# Redesigning an antibody Fv against an ArsR family regulator

The target, an ArsR family DNA-binding transcriptional regulator from Pseudomonadota: MEKTRALDSLSALSHEVRLDVFRLLIQAGPDGMSAGQIADALNIRANTLSNNLGILAQTGLVRSVREGRSIRYFAGMEAMRSLLGFLMQDCCGGQAEICEPVLNQIACNC

The starting Fv, with its heavy (HC) and light (LC) chains each numbered sequentially: VH: QVQLQQSGDDLVKPGASVKLSCKASGYTITSYAMDWIKQRPGQGLEWIGRIILFLEKIYYNEIFKGKATLTVDISSSTAYIQLSSLSSEDSAVYFCARGLNVLGPLKYWGQGTSVTVSS VL: DIQMTQSPASLSASVGETVTITCRTSGDIGKYLAWYQQKQGKSPQLLVYNANKLADGVPSRFSGSGSVTQYTLKISSLQPEDFGNYYCQHSLSIRPTFGGGTKVEIK

The two are predicted to dock like this:
């Protein structure tokens, strides 16, 4: 991932609504959510959600598929993996004491 | 193993308040929503509300607004429901439950706490 | 909110019979429907989710079907331990609702 793409992704997540959308879609997992379900959960207007989904989609942090007449949204895990890789890849000369706890904290307890 | 252990049954007077607990174990309580469900004797299941910590949001069934207050103590991994201004209609079993994901379905249930409001 | 109407309200059947419980919804819930069993004095137990997916540990004599606004729970070869109450629930929105319940009595 290039530095410019990383900055765009971080900028997209640096917003209350967009962060909530991303976290909600992570927790929805492989089922995803429709725009109506997301708007209902966040108690926001449809046009506000649409604008914020567009910003997240441009970075790849949100992806969508057509489901009949509606669109279903998912967390963009490839983009998130790439962003985390960009942020953490330069920890190679770092102290294992610092990096290891971070990696352990994000390990899934599912 | 995911487990939800609820507090013991309560006998309370009309007009009082009660706070019921639900201790979660086997998972990180902030990673999932927690639901509360009411069941009056011989009646069906009635959804009270949902607390979602990672969104800092609480959702109520409209008929329970002002009656129920949902909270979570993260440090003790315990969810709470407080019921205020108790009347005979509040005599019921109260369940906590956790879904498979943020929208449900409700896979894990506590054993229920019976609240009896005496005259 | 989505209204959930269960039928029948109660039924009686003999061991070995097949029974069917129906849940109708006031709007399209996209197969986001669950079925629960509750035995007297116990917590509800998830049987079926996403309309037709059997929860882990649930006997294969239970099955779910349906779409849009009409959903069905089928119990084949009814066993003595199957008596109790059955509830449907939609999980389409952040504010789910339960059906009114169906009491299944074994003769």
């Amino acid at each position: 991932m290039e530095k410019t793409r990383a900055l765009d992704s971080l900028s997209a997540l640096s917003h209350e609504v967009r962060l909530d959308v991303f976290r909600l879609l992570i927790q929805a997992g492989p089922d995803g959510m429709s725009a109506g379900q997301i708007a209902d959960a966040l108690n926001i207007r449809a046009n506000t959600l649409s604008n914020n989904l567009g910003i997240l989609a441009q970075t790849g942090l949100v992806r969508s598929v057509r489901e009949g007449r509606s669109i279903r949204y998912f967390a963009g895990m490839e983009a998130m993996r790439s962003l985390l890789g960009f942020l953490m890849q330069d920890c190679c000369g770092g102290q294992a004491e610092i990096c290891e706890p971070v990696l352990n904290q994000i390990a899934c307890n599912c | 193993q995911v487990q939800l252990q609820q507090s013991g049954d309560d006998l309370v007077k009309p007009g009082a308040s009660v706070k019921l607990s639900c201790k979660a174990s086997g998972y990180t309580i902030t990673s999932y929503a927690m639901d509360w469900i009411k069941q009056r004797p011989g009646q069906g299941l009635e959804w009270i509300g949902r607390i979602i910590l990672f969104l800092e949001k609480i959702y109520y069934n409209e008929i329970f607004k002002g009656k129920a207050t949902l909270t979570v103590d993260i440090s003790s991994s315990t969810a709470y429901i407080q019921l205020s201004s108790l009347s005979s209609e509040d005599s019921a079993v109260y369940f906590c439950a956790r879904g498979l994901n943020v929208l449900g379905p409700l896979k894990y249930w506590g054993q229920g706490t019976s609240v009896t409001v005496s005259s | 909110d989505i209204q959930m109407t269960q039928s029948p309200a109660s039924l009686s059947a003999s061991v070995g019979e097949t029974v069917t419980i129906t849940c109708r919804t006031s709007g399209d819930i996209g197969k986001y429907l669950a079925w629960y069993q509750q035995k007297q004095g116990k917590s509800p137990q998830l049987l079926v989710y996403n309309a037709n997916k059997l929860a882990d540990g649930v006997p294969s004599r239970f099955s779910g079907s349906g779409s849009v606004t009409q959903y069905t729970l089928k119990i084949s070869s009814l066993q003595p331990e199957d008596f109790g109450n059955y509830y449907c629930q939609h999980s389409l929105s952040i504010r789910p609702t339960f059906g009114g319940g169906t009491k299944v009595e074994i003769k």

All structures and binding changes here are computed predictions, not measurements.

## HC Y32K + F54T

Q: HC Y32, in CDR-H1, grazes target C110, while HC F54, in CDR-H2, rests against target R23, L24 and Q27. Does Y32K + F54T enhance predicted binding?

A: Yes, and this variant becomes the current lead. HC T54 keeps the contact with target R23 and hydrogen-bonds to Q27, while HC L55 shifts from target L42 to L24. HC S31 loses its backbone bond to target Q27, and HC K32 still only grazes the target. A small polar residue may suit this partly polar patch, but either replacement could be responsible.

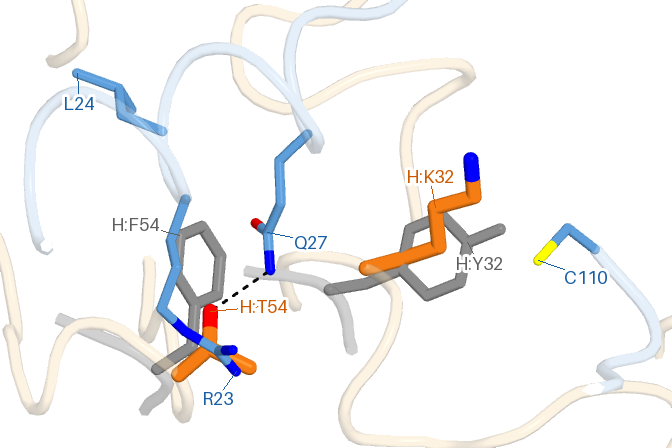
HC F54T and Y32K near target R23, L24, Q27 and C110, with old side chains gray, new ones orange and target residues blue. Only one of the repeated predictions is pictured each time, with dashes for its possible hydrogen bonds; the description keeps to bonds found in a majority of the models.

## HC T28L

Q: HC T28, in CDR-H1, brushes target N109. Is T28L predicted to help, hurt or be neutral?

A: It helps, and joins the current lead. The contacts don't explain why: leucine also just brushes target N109, and the salt bridge from LC R95 to target D40 disappears.

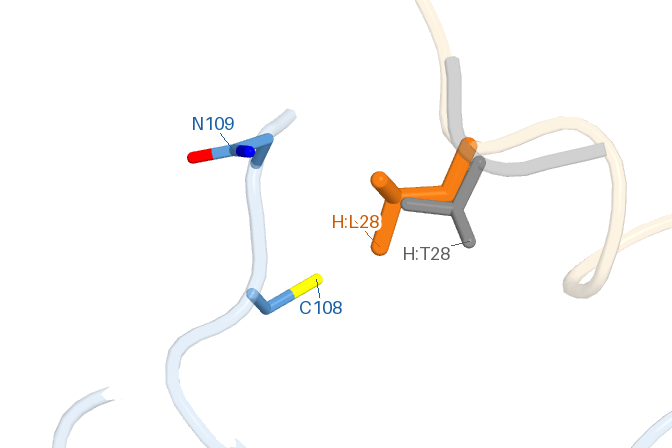
HC T28L beside target C108 and N109.

## LC L92Q

Q: LC L92, in CDR-L3, hydrogen-bonds to target Q37 through its backbone. Is predicted binding gained or reduced with L92Q?

A: Neither; it is about the same, so the current lead stays. Glutamine keeps the backbone bond and adds a side-chain bond to target Q37, and LC R95 regains its salt bridge. Such polar contacts may only repay the cost of shedding water.

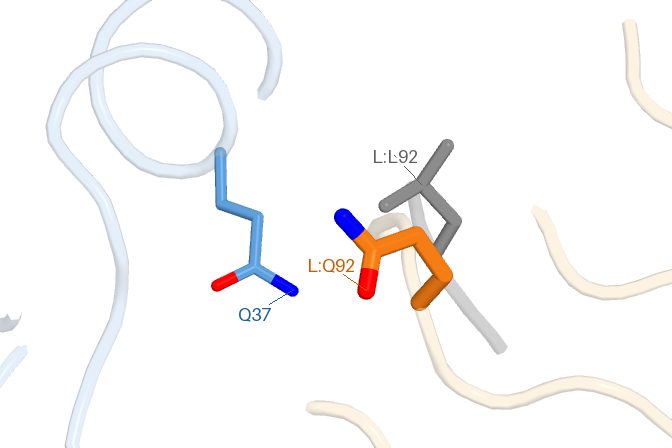
LC L92Q beside target Q37.

## HC L103V + LC N50G

Q: HC L103, in CDR-H3, lies against target M33 and Q37. LC N50, in CDR-L2, skims target D31. Suppose L103V + N50G were introduced: what would happen to binding?

A: It is predicted to weaken sharply, and the pair is dropped. The model cannot place the Fv reliably, so new contacts are unknown. Valine may be too short to reach target M33, though glycine could also loosen CDR-L2.

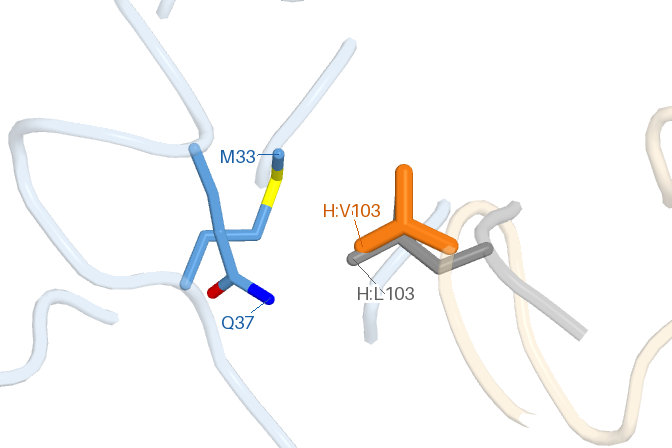
HC L103V near target M33 and Q37.

## HC L103A

Q: Does L103A alone, at the HC position that meets target M33 and Q37, leave predicted affinity intact?

A: No, predicted affinity drops steeply and the binding arrangement becomes uncertain. Leucine stays. This variant isolates the position, and suggests that the flexible, oily target M33 needs a partner with more reach than a methyl group.

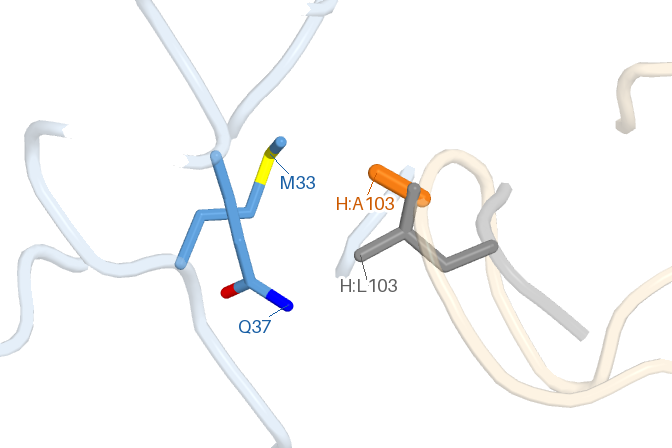
HC L103A near target M33 and Q37.

## HC S31Y + L55V

Q: HC S31, in CDR-H1, lightly contacts target Q27, and HC L55, in CDR-H2, sits against target D20, R23 and L24. True or false: S31Y + L55V is predicted to bind less tightly than the current lead.

A: True, so neither is kept. HC Y31 gains no real grip. HC V55 retains target D20 but trades R23 and L24 for L42, and LC R95 recovers its salt bridge. Shorter reach along the target helix may be the cost, although tyrosine could share the blame.

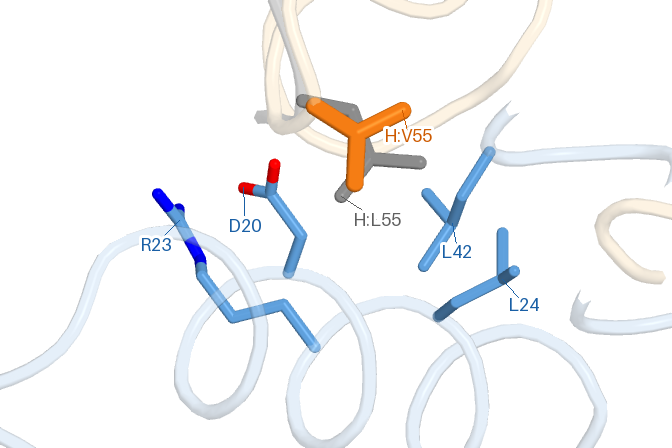
HC L55V among target D20, R23, L24 and L42.

## HC N101W + LC L92D

Q: HC N101, in CDR-H3, touches target A28 and hydrogen-bonds to D31. LC L92 makes its backbone bond to target Q37. Does N101W + L92D enhance predicted binding?

A: Yes, and both enter the current lead. HC W101 spreads across target A28, G29, P30 and D31, still bonding to D31, while LC D92 adds a side-chain bond to target Q37. LC Y32 and N50 also engage target D31, though HC V102 leaves target A28.

A flat ring plausibly suits this loop of small residues. Glutamine made a similar bond at LC 92 without benefit, which points toward tryptophan without isolating it.

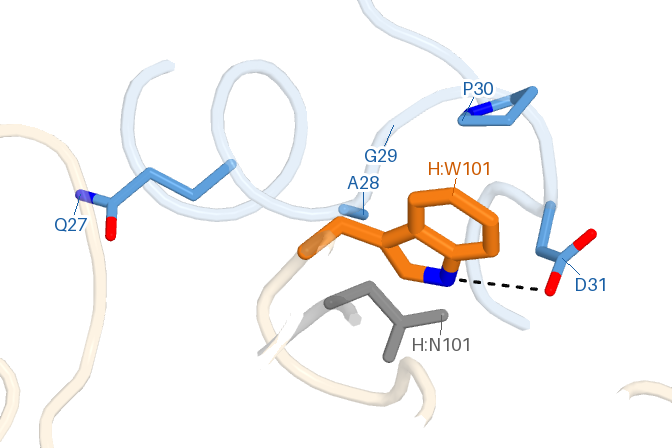
HC N101W beside target Q27, A28, G29, P30 and D31.

## HC K32H

Q: HC K32 makes only glancing contact with target Q27 and C110. What is the prediction for K32H: helps, hurts or neutral?

A: It hurts badly, and lysine stays. Histidine grazes only target C110, and contacts shift elsewhere. HC T54 loses target R23, HC L55 moves from target D20 to Q27, and HC W101 bonds to the backbone of target A28 instead of to D31. Lysine's length or charge may help position the neighboring loops indirectly.

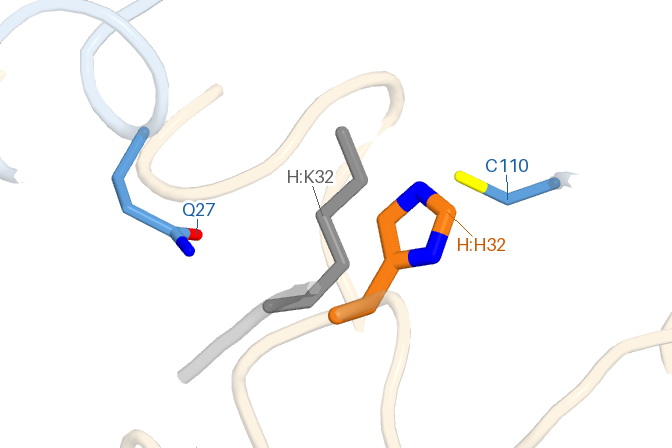
HC K32H near target Q27 and C110.

## HC S31T + L103D

Q: HC S31 skims target Q27, and HC L103 leans on target M33 and Q37. Is predicted binding gained or reduced with S31T + L103D?

A: Greatly reduced, with no dependable placement of the Fv, so the current lead stands. Aspartate puts a short, charged group where leucine covered a methionine. That fits the other losses at HC 103, though threonine's share is unknown.

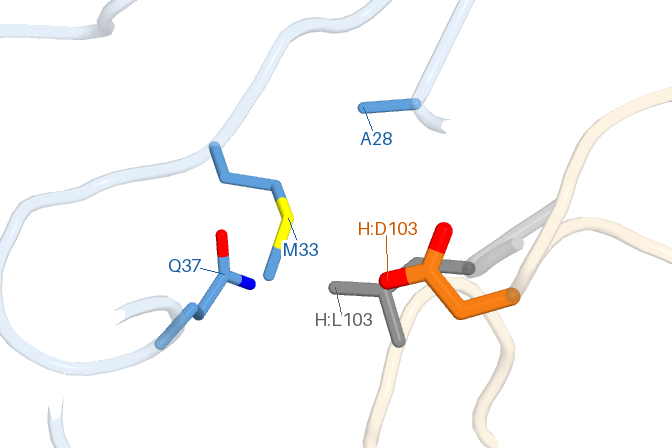
HC L103D laid onto the earlier design's pose, with target A28, M33 and Q37.

## HC I52F + LC S93T

Q: HC I52, in CDR-H2, just reaches target Q27, and LC S93, in CDR-L3, just reaches target D40. What would I52F + S93T do to binding?

A: It is expected to improve, and this becomes the current lead. HC F52 settles against target L24 and Q27, while LC T93 remains marginal. LC K31 forms a salt bridge with target D31 as HC W101 lets go of it, and LC I94 regains a backbone bond to target D40. The ring may fill space beside target L24, but the two replacements cannot be separated.

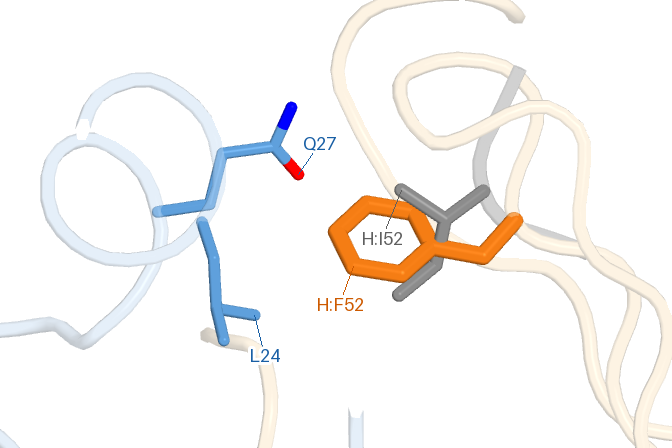
HC I52F beside target L24 and Q27.

## HC K32H + LC I94L

Q: HC K32 brushes target Q27. LC I94, in CDR-L3, rests on target A41 and bonds to D40 through its backbone. Does K32H + I94L leave predicted affinity intact?

A: No, predicted affinity falls sharply, no trustworthy arrangement emerges, and the pair is discarded. K32H was already very costly alone, so this says little about LC L94.

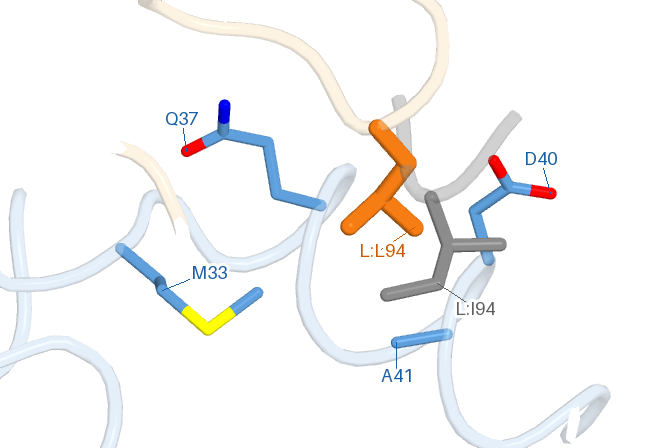
LC I94L near target M33, Q37, D40 and A41.

## HC G99S + LC I94L

Q: HC G99, in CDR-H3, has no steady target contact, while LC I94 engages target D40 and A41. True or false: G99S + I94L is predicted to bind less tightly than the current lead.

A: True, by a wide margin, and neither is kept. LC L94 still touches target A41 but loses the backbone bond to D40, and HC S99 finds no steady partner. Isoleucine's branching near the backbone may hold CDR-L3 in shape, or CDR-H3 may need glycine's flexibility.

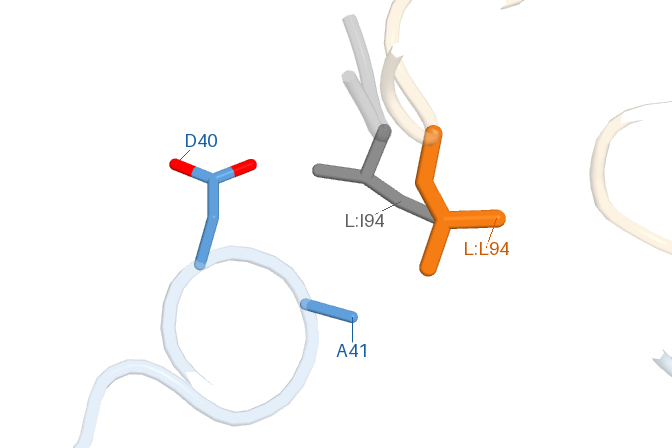
LC I94L beside target D40 and A41.

## HC S31Y + W101L

Q: HC S31 grazes target Q27, and HC W101 covers target A28, G29 and P30. Does S31Y + W101L enhance predicted binding?

A: No, it greatly reduces it, and the current lead stays. HC L101 reaches only target A28. HC Y31 gains a backbone bond to target Q27, but HC T54 loses its own bond there, HC F52 leaves target L24, and LC N50 releases target D31. Losing the broad ring is a likely cause, though S31Y also appeared in an earlier setback.

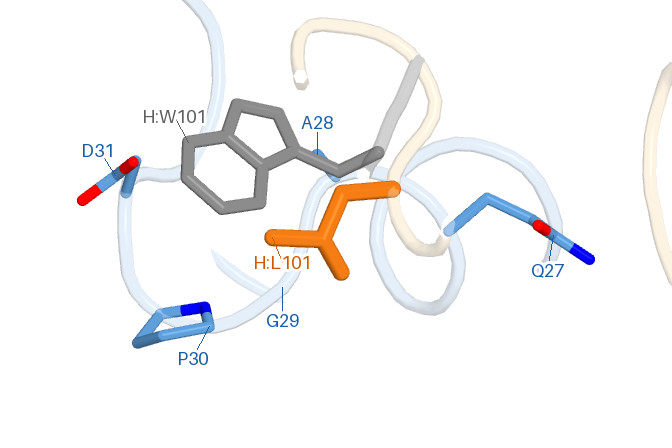
HC W101L beside target Q27, A28, G29, P30 and D31.

## HC G104R

Q: HC G104, in CDR-H3, makes no lasting target contact. Would the model rate G104R as helpful, harmful or neutral?

A: Neutral, and it is not adopted. Arginine forms a salt bridge with target D31, but HC T54 loses its bond to target Q27, HC L103 slips off target Q37, and LC K31 sits less closely against target D31. The gains and losses appear to cancel.

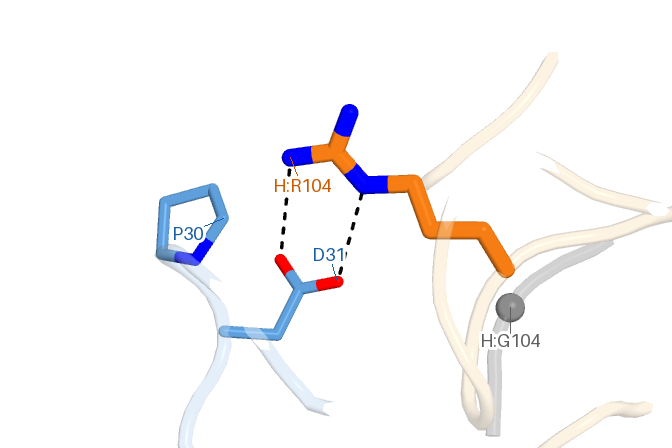
HC G104R near target P30 and D31.

## HC K32Y + L55A

Q: HC K32 skims target Q27, and HC L55 nestles among target D20, L24 and L42. Is predicted binding gained or reduced with K32Y + L55A?

A: Sharply reduced, with the Fv's position left uncertain, so both are rejected. Alanine is probably too small to span the two target leucines. Restoring tyrosine at HC 32 may also hurt, as histidine did.

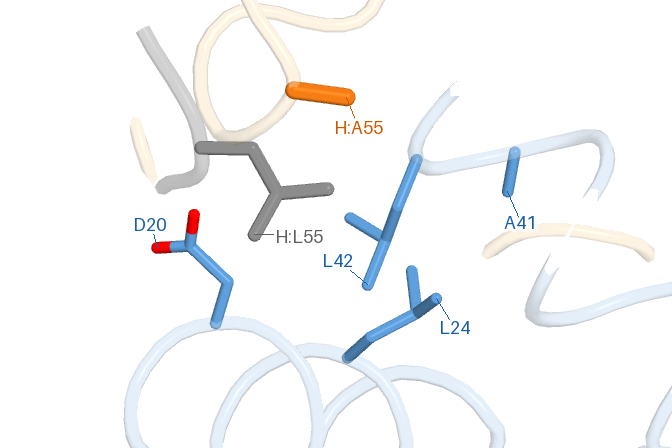
HC L55A among target D20, L24, A41 and L42.

## HC S31Y + LC I94N

Q: HC S31 lightly touches target Q27, while LC I94 meets target A41 and bonds to D40. Suppose S31Y + I94N were introduced: how would binding respond?

A: It is predicted to weaken greatly, and the current lead stands. No reliable complex emerges. Polar asparagine may be a poor partner for the methyl group of target A41, but S31Y clouds the attribution.

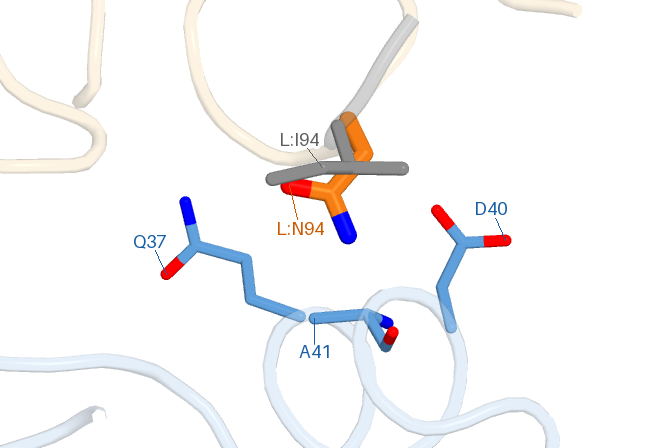
LC I94N near target Q37, D40 and A41.

## HC Y59L + W101V

Q: HC Y59, in CDR-H2, lies against target A41 and hydrogen-bonds to its backbone. HC W101 spans target A28, G29 and P30. Does Y59L + W101V leave predicted affinity intact?

A: No, predicted affinity drops steeply and the model settles on no convincing arrangement. Neither is kept. Leucine lacks tyrosine's hydroxyl and valine lacks tryptophan's breadth, so either could be responsible.

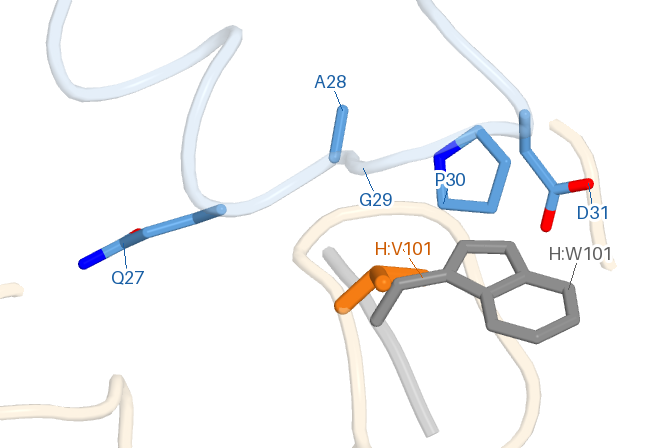
HC W101V beside target Q27, A28, G29, P30 and D31.

## The final design

The best design carries HC T28L + Y32K + I52F + F54T + N101W and LC L92D + S93T. It is predicted to bind far better than the starting Fv, with moderate confidence in the modelled interface.

Its sequence: VH: QVQLQQSGDDLVKPGASVKLSCKASGYLITSKAMDWIKQRPGQGLEWIGRIFLTLEKIYYNEIFKGKATLTVDISSSTAYIQLSSLSSEDSAVYFCARGLWVLGPLKYWGQGTSVTVSS VL: DIQMTQSPASLSASVGETVTITCRTSGDIGKYLAWYQQKQGKSPQLLVYNANKLADGVPSRFSGSGSVTQYTLKISSLQPEDFGNYYCQHSDTIRPTFGGGTKVEIK

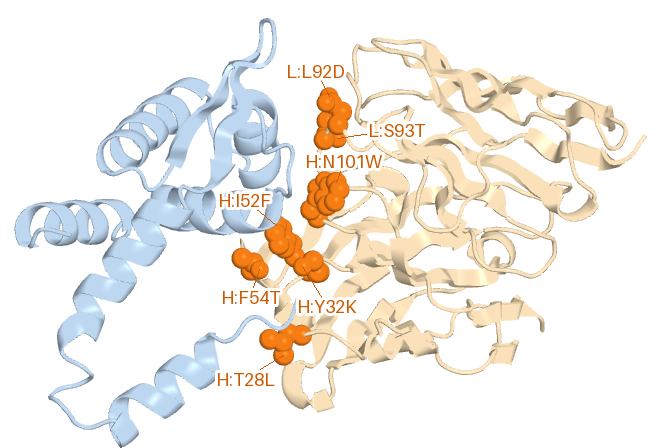
The whole final complex, with the target pale blue, the binder pale orange and side chains that differ from the start as orange spheres.

## What this target wants from a binder

The predictions favor substantial hydrophobic side chains at the center: leucine at HC 103 against target M33, leucine at HC 55 between target L24 and L42, and HC V102 beside target L24 and Q27. They also favor aromatic rings, with HC F52 against target L24 and Q27, HC W101 across the target A28–P30 loop, and HC Y59 at target A41.

Polar partners surround this core in the model. HC T54 bonds to target R23 and Q27, LC K31 and N50 to target D31, LC D92 to target Q37, and LC Y32 to target R72. LC I94 and R95 hold target D40. Lysine at HC 32 and leucine at HC 28 are favored despite modest direct contact.

The clearest things to avoid are alanine at HC 103 and histidine at HC 32, each very costly alone in the predictions. Shrinking HC 55 or 101, replacing LC I94 and enlarging HC S31 also look unfavorable, though only tested in pairs. Extra hydrogen bonds or salt bridges alone bring no predicted gain at LC 92 or HC 104.